The surface our binder covers is a sheet of β-strands and its neighbouring loops, on the alpha-glucosidase of Nitritalea halalkaliphila. Every structure and every effect on binding here is computed, and none is measured.

Here is the target, possibly a single domain of the enzyme: MIIARRKGEQWFLGGITNEQERRVKVPLDFLGPRSFVATSYADTPETDMDENPTAIAIEKREVNSRQSLEFTMKPGGGFAVQFTP

And here is our starting minibinder, 92 residues long: MSKKKLKKIVKRRLKRFKRLAQHIPDPEDRKDFLQVLGLFLKKMLKGKFSEDEQKEMFLEVLEDEDEDEAEEIWQDLFSEDGETIVLEDDDD

Predicted complex (target, then binder):
């Protein structure tokens, strides 16, 4: 399940999976025709809800609406992305 | 599926997203991510729970947050100043 919510000029993107590992490519065309700084909080390759539940990747990069973000959600995992203009 | 079992599944699915949001340094930005958590919850409970039951479940998921803040986050889901886009539902 993947949802984006706009509040003011910012966007907040979230993703959750079930017990299945999922690799997703999220198109950013919901942003409109401007650039953003994307701050992501996501699972890592080492993330495991039983054995390594504190492993989180935090990244910042510039993006625009023509790009996509890619995440691998571990079993029971997810991602969160803040977009700041 | 029983309401008790569905509640456990929902809590399990939201636990990681809540942990991710806790790393957000700005409390106002964290509140906005917790609104996204509320939207996940509402979609998972749609047709199974009343809105009052959905709110109760949301407050239970956020029991380690300030209660007044959790209430505000829930009410802001119905605000006219936000826009929501479902990029992927569980049914696809």
């Amino acid at each position: 399940m993947i949802i984006a919510r706009r509040k003011g000029e910012q966007w907040f993107l979230g993703g959750i999976t079930n017990e299945q590992e999922r690799r997703v490519k999220v198109p950013l065309d919901f942003l409109g025709p401007r650039s953003f700084v994307a701050t992501s909080y996501a699972d890592t390759p080492e993330t495991d809800m039983d054995e390594n539940p504190t492993a989180i990747a935090i990244e910042k990069r510039e993006v625009n609406s023509r790009q996509s973000l890619e995440f691998t959600m571990k079993p029971g995992g997810g991602f969160a992305v803040q977009f700041t203009p | 599926m029983s309401k008790k079992k569905l509640k456990k599944i929902v809590k399990r699915r939201l636990k990681r997203f809540k942990r991710l949001a806790q790393h957000i340094p700005d409390p106002e930005d964290r509140k906005d991510f917790l609104q996204v958590l509320g939207l996940f919850l509402k979609k998972m409970l749609k047709g199974k729970f009343s809105e009052d039951e959905q709110k109760e479940m949301f407050l239970e998921v956020l029991e380690d947050e300030d209660e007044d803040e959790a209430e505000e986050i829930w009410q802001d889901l119905f605000s006219e100043d936000g826009e929501t886009i479902v990029l992927e539902d569980d049914d696809d």

The binder lays its first two helices across this surface, while a strand near its C-terminus pairs with the target's first strand, around I2, A4 and R6. In each round we make several substitutions in the best binder so far, which we call the reference. Because they come together, any reason we give for an outcome is an inference.

## Round 1: R13I, L77E, G82W

Predicted binding after R13I, L77E and G82W is much weaker. In the binder's first helix, R13 hydrogen-bonds to the backbone of target T17; isoleucine cannot, and rests against target I16 instead. The binder's E77 gains a backbone hydrogen bond to target R5, and its loop residue W82 spreads over target R5, R6, K7 and F12. These additions evidently do not compensate, so we keep the starting design.

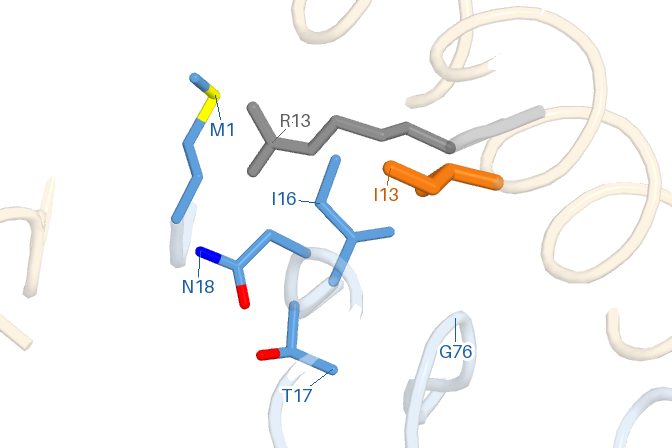
R13I near target I16, T17 and N18, with the old side chain in gray, the new one in orange and target residues in blue. These views use one predicted model apiece and draw its polar contacts as dashes; the text goes by what most predictions agree on, which may be fewer bonds.

## Round 2: R13M, R19P, L20R, F33I

In this binder, R13M, R19P, L20R and F33I sharply reduce predicted binding. Binder L20 sits among target Y41, A42, I56, G78 and F79. Arginine abandons that hydrophobic site for a salt bridge with target D43, while binder R16 loses its own bridge to D43. Proline may distort the first helix, methionine gives up the bond to target T17, and isoleucine in the second helix lets go of target F12.

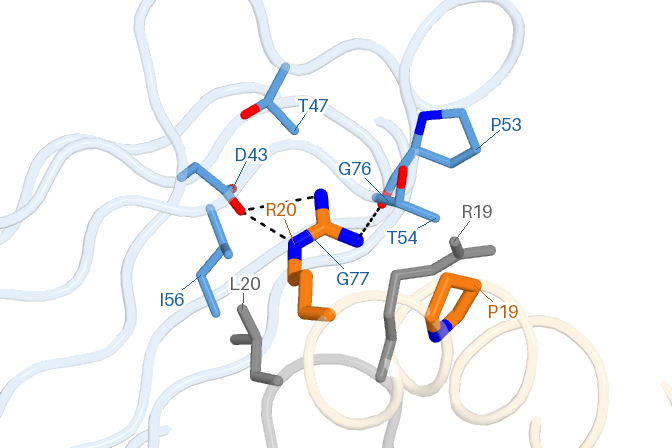
L20R and R19P near target D43, P53, T54 and I56.

## Round 3: F33M, F40Y, L87R, E88D

Applying F33M, F40Y, L87R and E88D yields what is modelled as a looser binder. Methionine keeps the phenylalanine's partners, and the tyrosine adds hydrogen bonds to the target backbone at M1, G14 and G15. The likelier trouble is in the binder's strand. R87 loses the hydrophobic contact with target F30, and D88 loses both the backbone pairing with target I2 and the salt bridge to target R22.

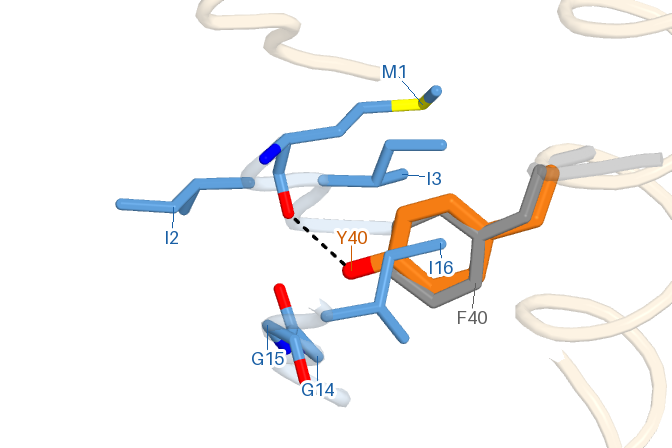
F40Y beside target M1, I3, G14, G15 and I16.

## Round 4: R16K, F33Y, I85D

After R16K, F33Y and I85D, computed binding is far weaker. Lysine preserves the salt bridge to target D43 but loses target M49 and the backbone of A55, which suggests that arginine's branched head offers more than charge. Binder Y33 finds new backbone hydrogen bonds, but D85 puts a charge in the strand where isoleucine lay against target W11, and that contact disappears.

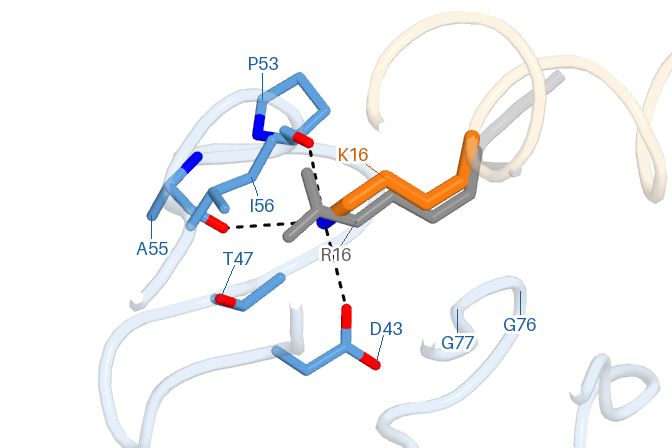
R16K with target D43, P53, A55, I56 and G77.

## Round 5: R16H, L20I, F40W, E83Q

Together, R16H, L20I, F40W and E83Q greatly reduce predicted binding. Histidine loses the arginine's whole network and reaches only target G76. The β-branched I20 of the binder no longer meets target Y41, A42 or I56, and its bulky W40 loses target G14 and G15. In the strand, glutamine trades the salt bridge to target R6 for a hydrogen bond. Both helices seem to fit less well.

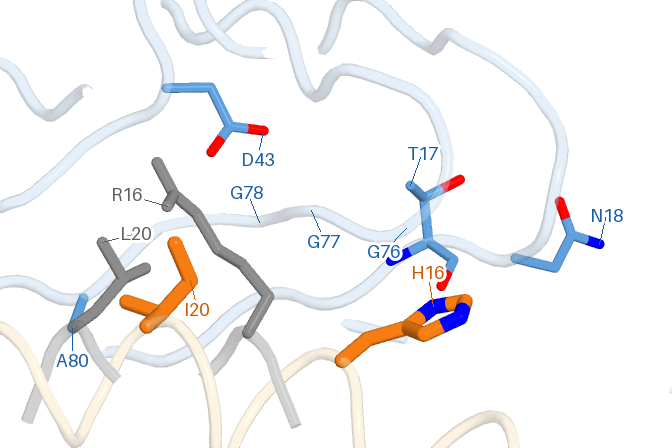
R16H and L20I near target D43, G76, G77 and G78.

## Round 6: L14I, R19Y, F40L, D76P

With L14I, R19Y, F40L and D76P, we get a looser predicted binder. Binder F40 covers target G14 and G15, where the absence of side chains leaves room for a flat ring; leucine misses both. Proline removes the backbone hydrogen bond from the binder's fourth helix to target R5. Binder Y19 exchanges target P53 for T54, and binder position 14 remains on the fringe of the interface.

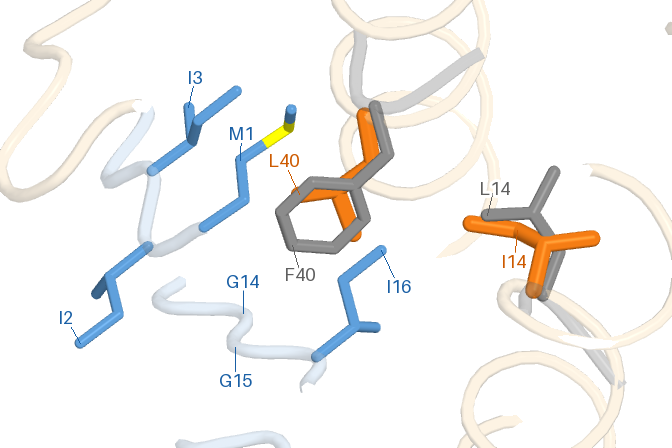
F40L and L14I near target I3, G14, G15 and I16.

## Round 7: R13E, F17Y, D29P, E88Y

Binding after R13E, F17Y, D29P and E88Y is predicted to be much weaker. Binder F17 nestles among target G14, I16, F79 and A80, and tyrosine loses the last two, perhaps because its hydroxyl is hard to bury. The other substitutions each remove a polar link, to target T17, Q82 and R22 respectively.

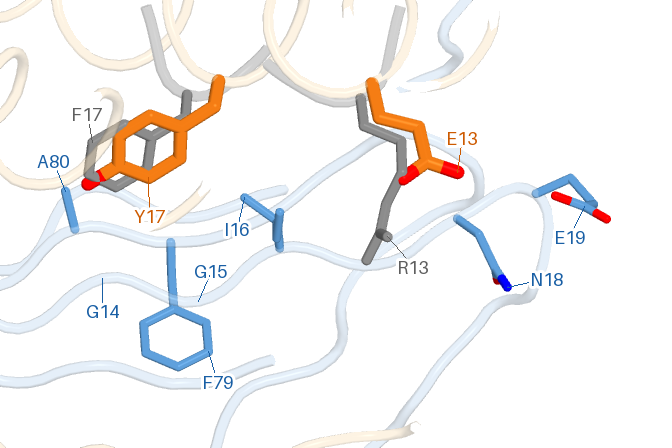
F17Y and R13E near target G14, I16, N18, F79 and A80.

## Round 8: F17Y, L20M, L39M, E83D

In this binder, F17Y, L20M, L39M and E83D reduce computed binding. Both methionines keep the leucines' partners, as flexible hydrophobic side chains often can. The tyrosine again misses target F79, and the shorter aspartate keeps the bridge to target R6 but loses W11. These modest losses may add up.

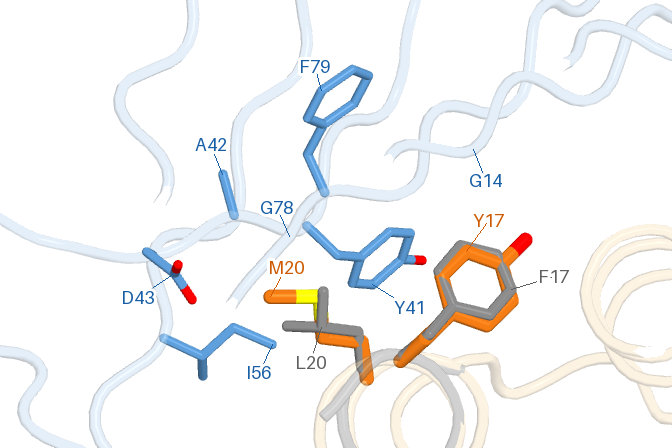
L20M and F17Y with target G14, Y41, A42, I56 and F79.

## Round 9: D32N, F33M, Q35E, M44L

D32N, F33M, Q35E and M44L, all in the second helix, yield a tighter predicted binder. Where glutamine hydrogen-bonded to target R5, glutamate forms salt bridges with both R5 and K7, a natural match for this basic patch. Binder L44 settles against target M1, N32 keeps its neighbours, and M33 still covers target F12, A80 and V81. The salt bridges are an appealing explanation, though nothing isolates them. All four substitutions enter the new reference.

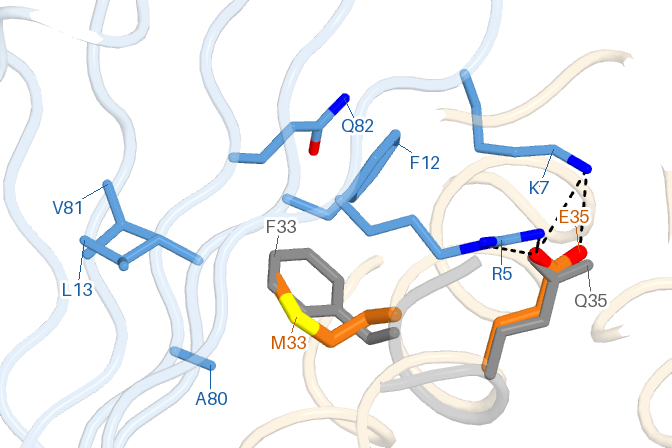
F33M and Q35E with target R5, K7, F12, A80 and V81.

## Round 10: R13Y, L20W, K43R, G82I

Modelled binding after R13Y, L20W, K43R and G82I is far weaker. Tryptophan appears too large for the leucine's site and loses target Y41, A42 and F79, while nearby binder R16 and F17 also shed contacts. The tyrosine bonds to target E19 in place of T17. Binder R43 stays against target M1, and I82 gains contact with target R5 and K7. The reference stands.

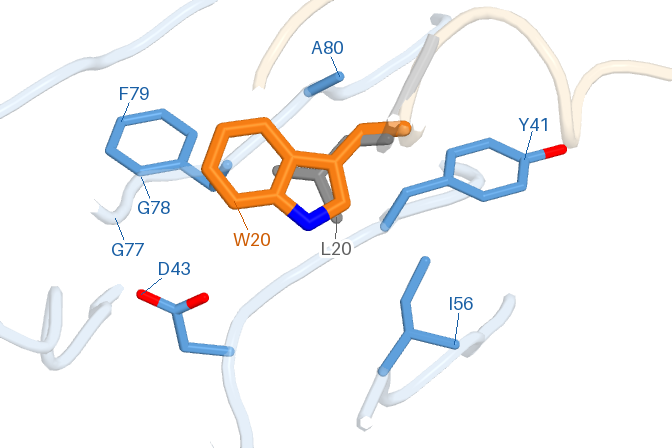
L20W among target Y41, I56, G77, G78 and F79.

## Round 11: R19E, L39H, E83D

In this binder, R19E, L39H and E83D leave predicted binding about the same. Binder E19 releases target I56, H39 keeps target I3 but loses R5, and D83 retains only its backbone pairing with target R6. Those side-chain contacts may be dispensable, or small gains elsewhere may offset them. We do not carry these substitutions forward.

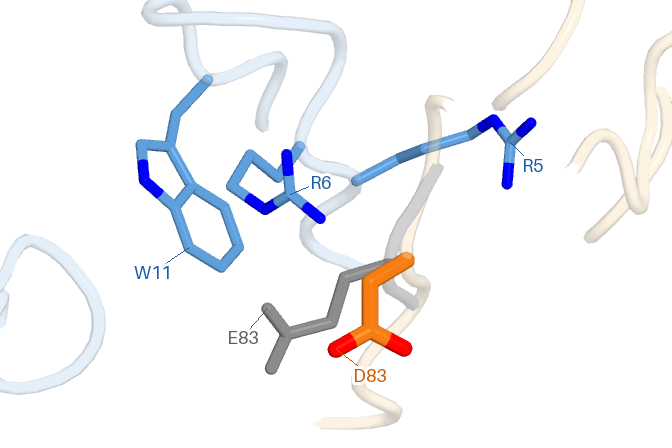
E83D beside target R5, R6 and W11.

## Round 12: R13L, M33V, D89F

Applying R13L, M33V and D89F yields a much looser binder in the prediction. Once again the hydrogen bond to target T17 goes, and neighbouring binder R16 and F17 lose contacts. The short valine reaches target F12 but not A80 or V81. The phenylalanine in the binder's tail gains target M1, apparently too little to make up the difference.

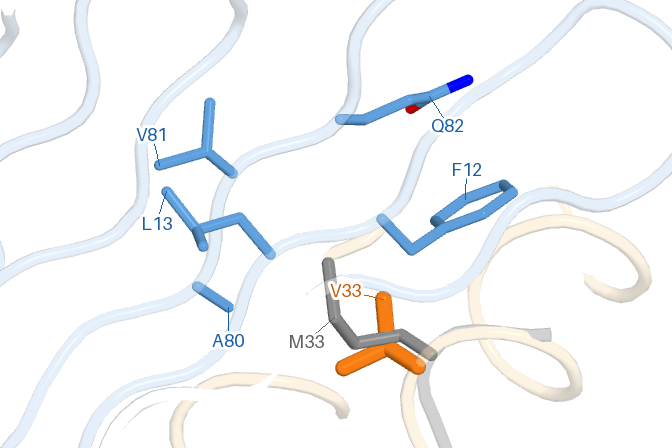
M33V facing target F12, A80 and V81.

## Round 13: H23R, L44N, E83Q

After H23R, L44N and E83Q, predicted binding is weaker. Arginine keeps the histidine's contacts with target Y41 and I56, but the polar asparagine only grazes target M1. Glutamine loses the salt bridge to target R6, although round 11 tolerated that loss. Binder R13, itself unchanged, also loses its bond to target T17, which may contribute.

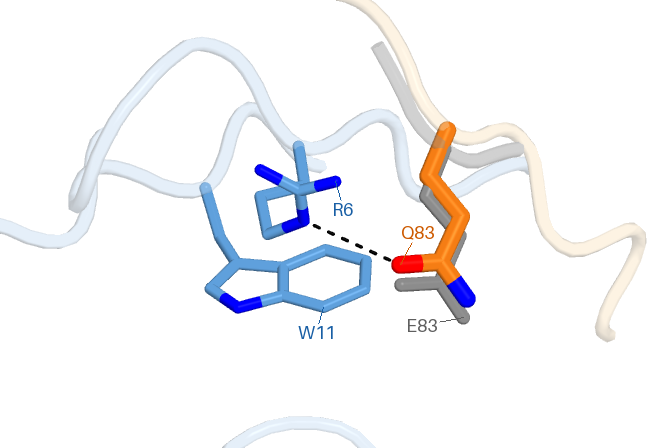
E83Q beside target R6 and W11.

## Round 14: R19H, D29W, M33L, E88K

R19H, D29W, M33L and E88K together reduce modelled binding. Binder D29 hydrogen-bonds to target Q10 and Q82, and tryptophan keeps neither bond. Leucine falls short of target V81, and histidine drifts from target I56. Lysine preserves the strand pairing but puts a positive charge where glutamate formed a salt bridge with target R22.

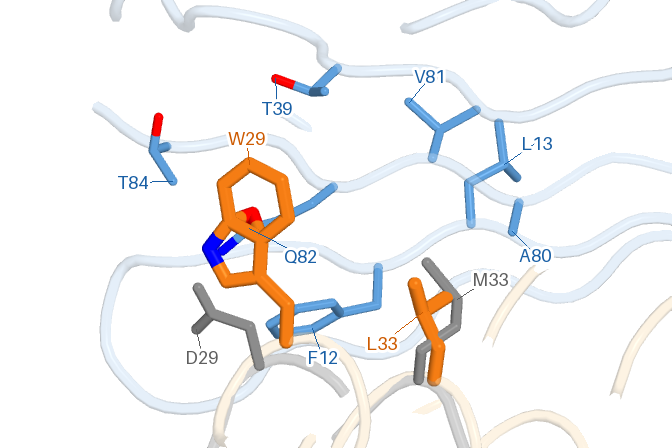
D29W and M33L near target F12, A80, V81, Q82 and T84.

## Round 15: D76N, G82A, D91N

D76N, G82A and D91N, applied to the reference, yield a binder predicted to be tighter. Their own contacts do not explain it: binder N76 keeps the backbone bond to target R5, A82 only brushes the target, and N91 has no lasting partner. Elsewhere, binder N32 gains a hydrogen bond to target K7, and binder E35 and V36 close against target R5, so the second helix may sit more snugly. All three join the reference.

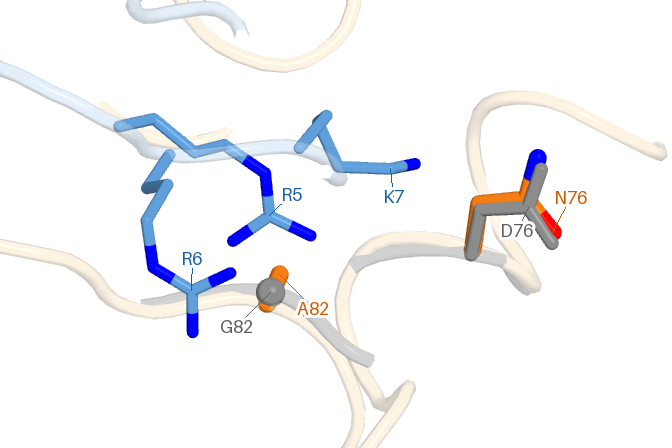
G82A and D76N near target R5, R6 and K7.

## Round 16: E35M, V36N, E88P

Computed binding after E35M, V36N and E88P is much weaker. Methionine forfeits the salt bridges to target R5 and K7. Asparagine exchanges the valine's nonpolar contact with target R5 and F12 for hydrogen bonds to the target backbone. Proline, which has no amide hydrogen, loses the strand pairing with target I2, along with the bridge to target R22. The reference is unchanged.

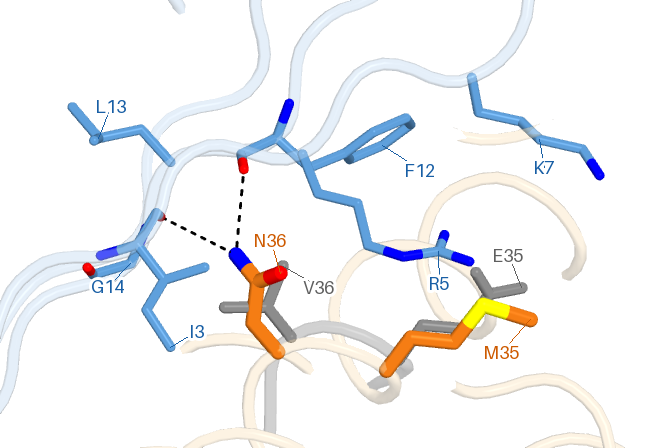
V36N and E35M with target I3, R5, K7 and F12.

## What this target wants

Our best design comes from round 15 and carries D32N, F33M, Q35E, M44L, D76N, G82A and D91N. It is predicted to bind better than the start, with a confidently modelled interface.

Its sequence is: MSKKKLKKIVKRRLKRFKRLAQHIPDPEDRKNMLEVLGLFLKKLLKGKFSEDEQKEMFLEVLEDEDEDEAEEIWQNLFSEDAETIVLEDDND

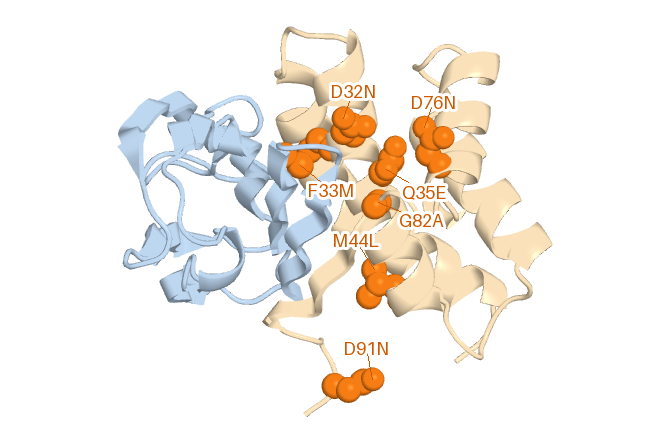
The final complex, with the target in pale blue, the binder in pale orange and the side chains that differ from the start as orange spheres.

In the binder's first helix, the predictions favor arginine at 13 for the backbone of target T17, and at 16 for target D43 and the loop around P53. They favor phenylalanine at 17 and leucine at 20 for the hydrophobic surface around target F79. Binder position 19 looks less demanding.

In the second helix, they favor aspartate at 29 for target Q10 and Q82, methionine at 33 and valine at 36 over target F12, and glutamate at 35 between target R5 and K7. Phenylalanine at 40 suits target G14 and G15, and leucine at 44 suits target M1. In the binder's strand, they favor intact backbone pairing, hydrophobic side chains at 85 and 87 for target W11 and F30, and glutamate at 88 for target R22.

With the caution that no substitution is tested alone, the predictions argue against replacing R13 or R16, putting charge or extra bulk at 20, using β-branched residues at 33 or large ones at 82, and placing proline in the interface helices or the pairing strand.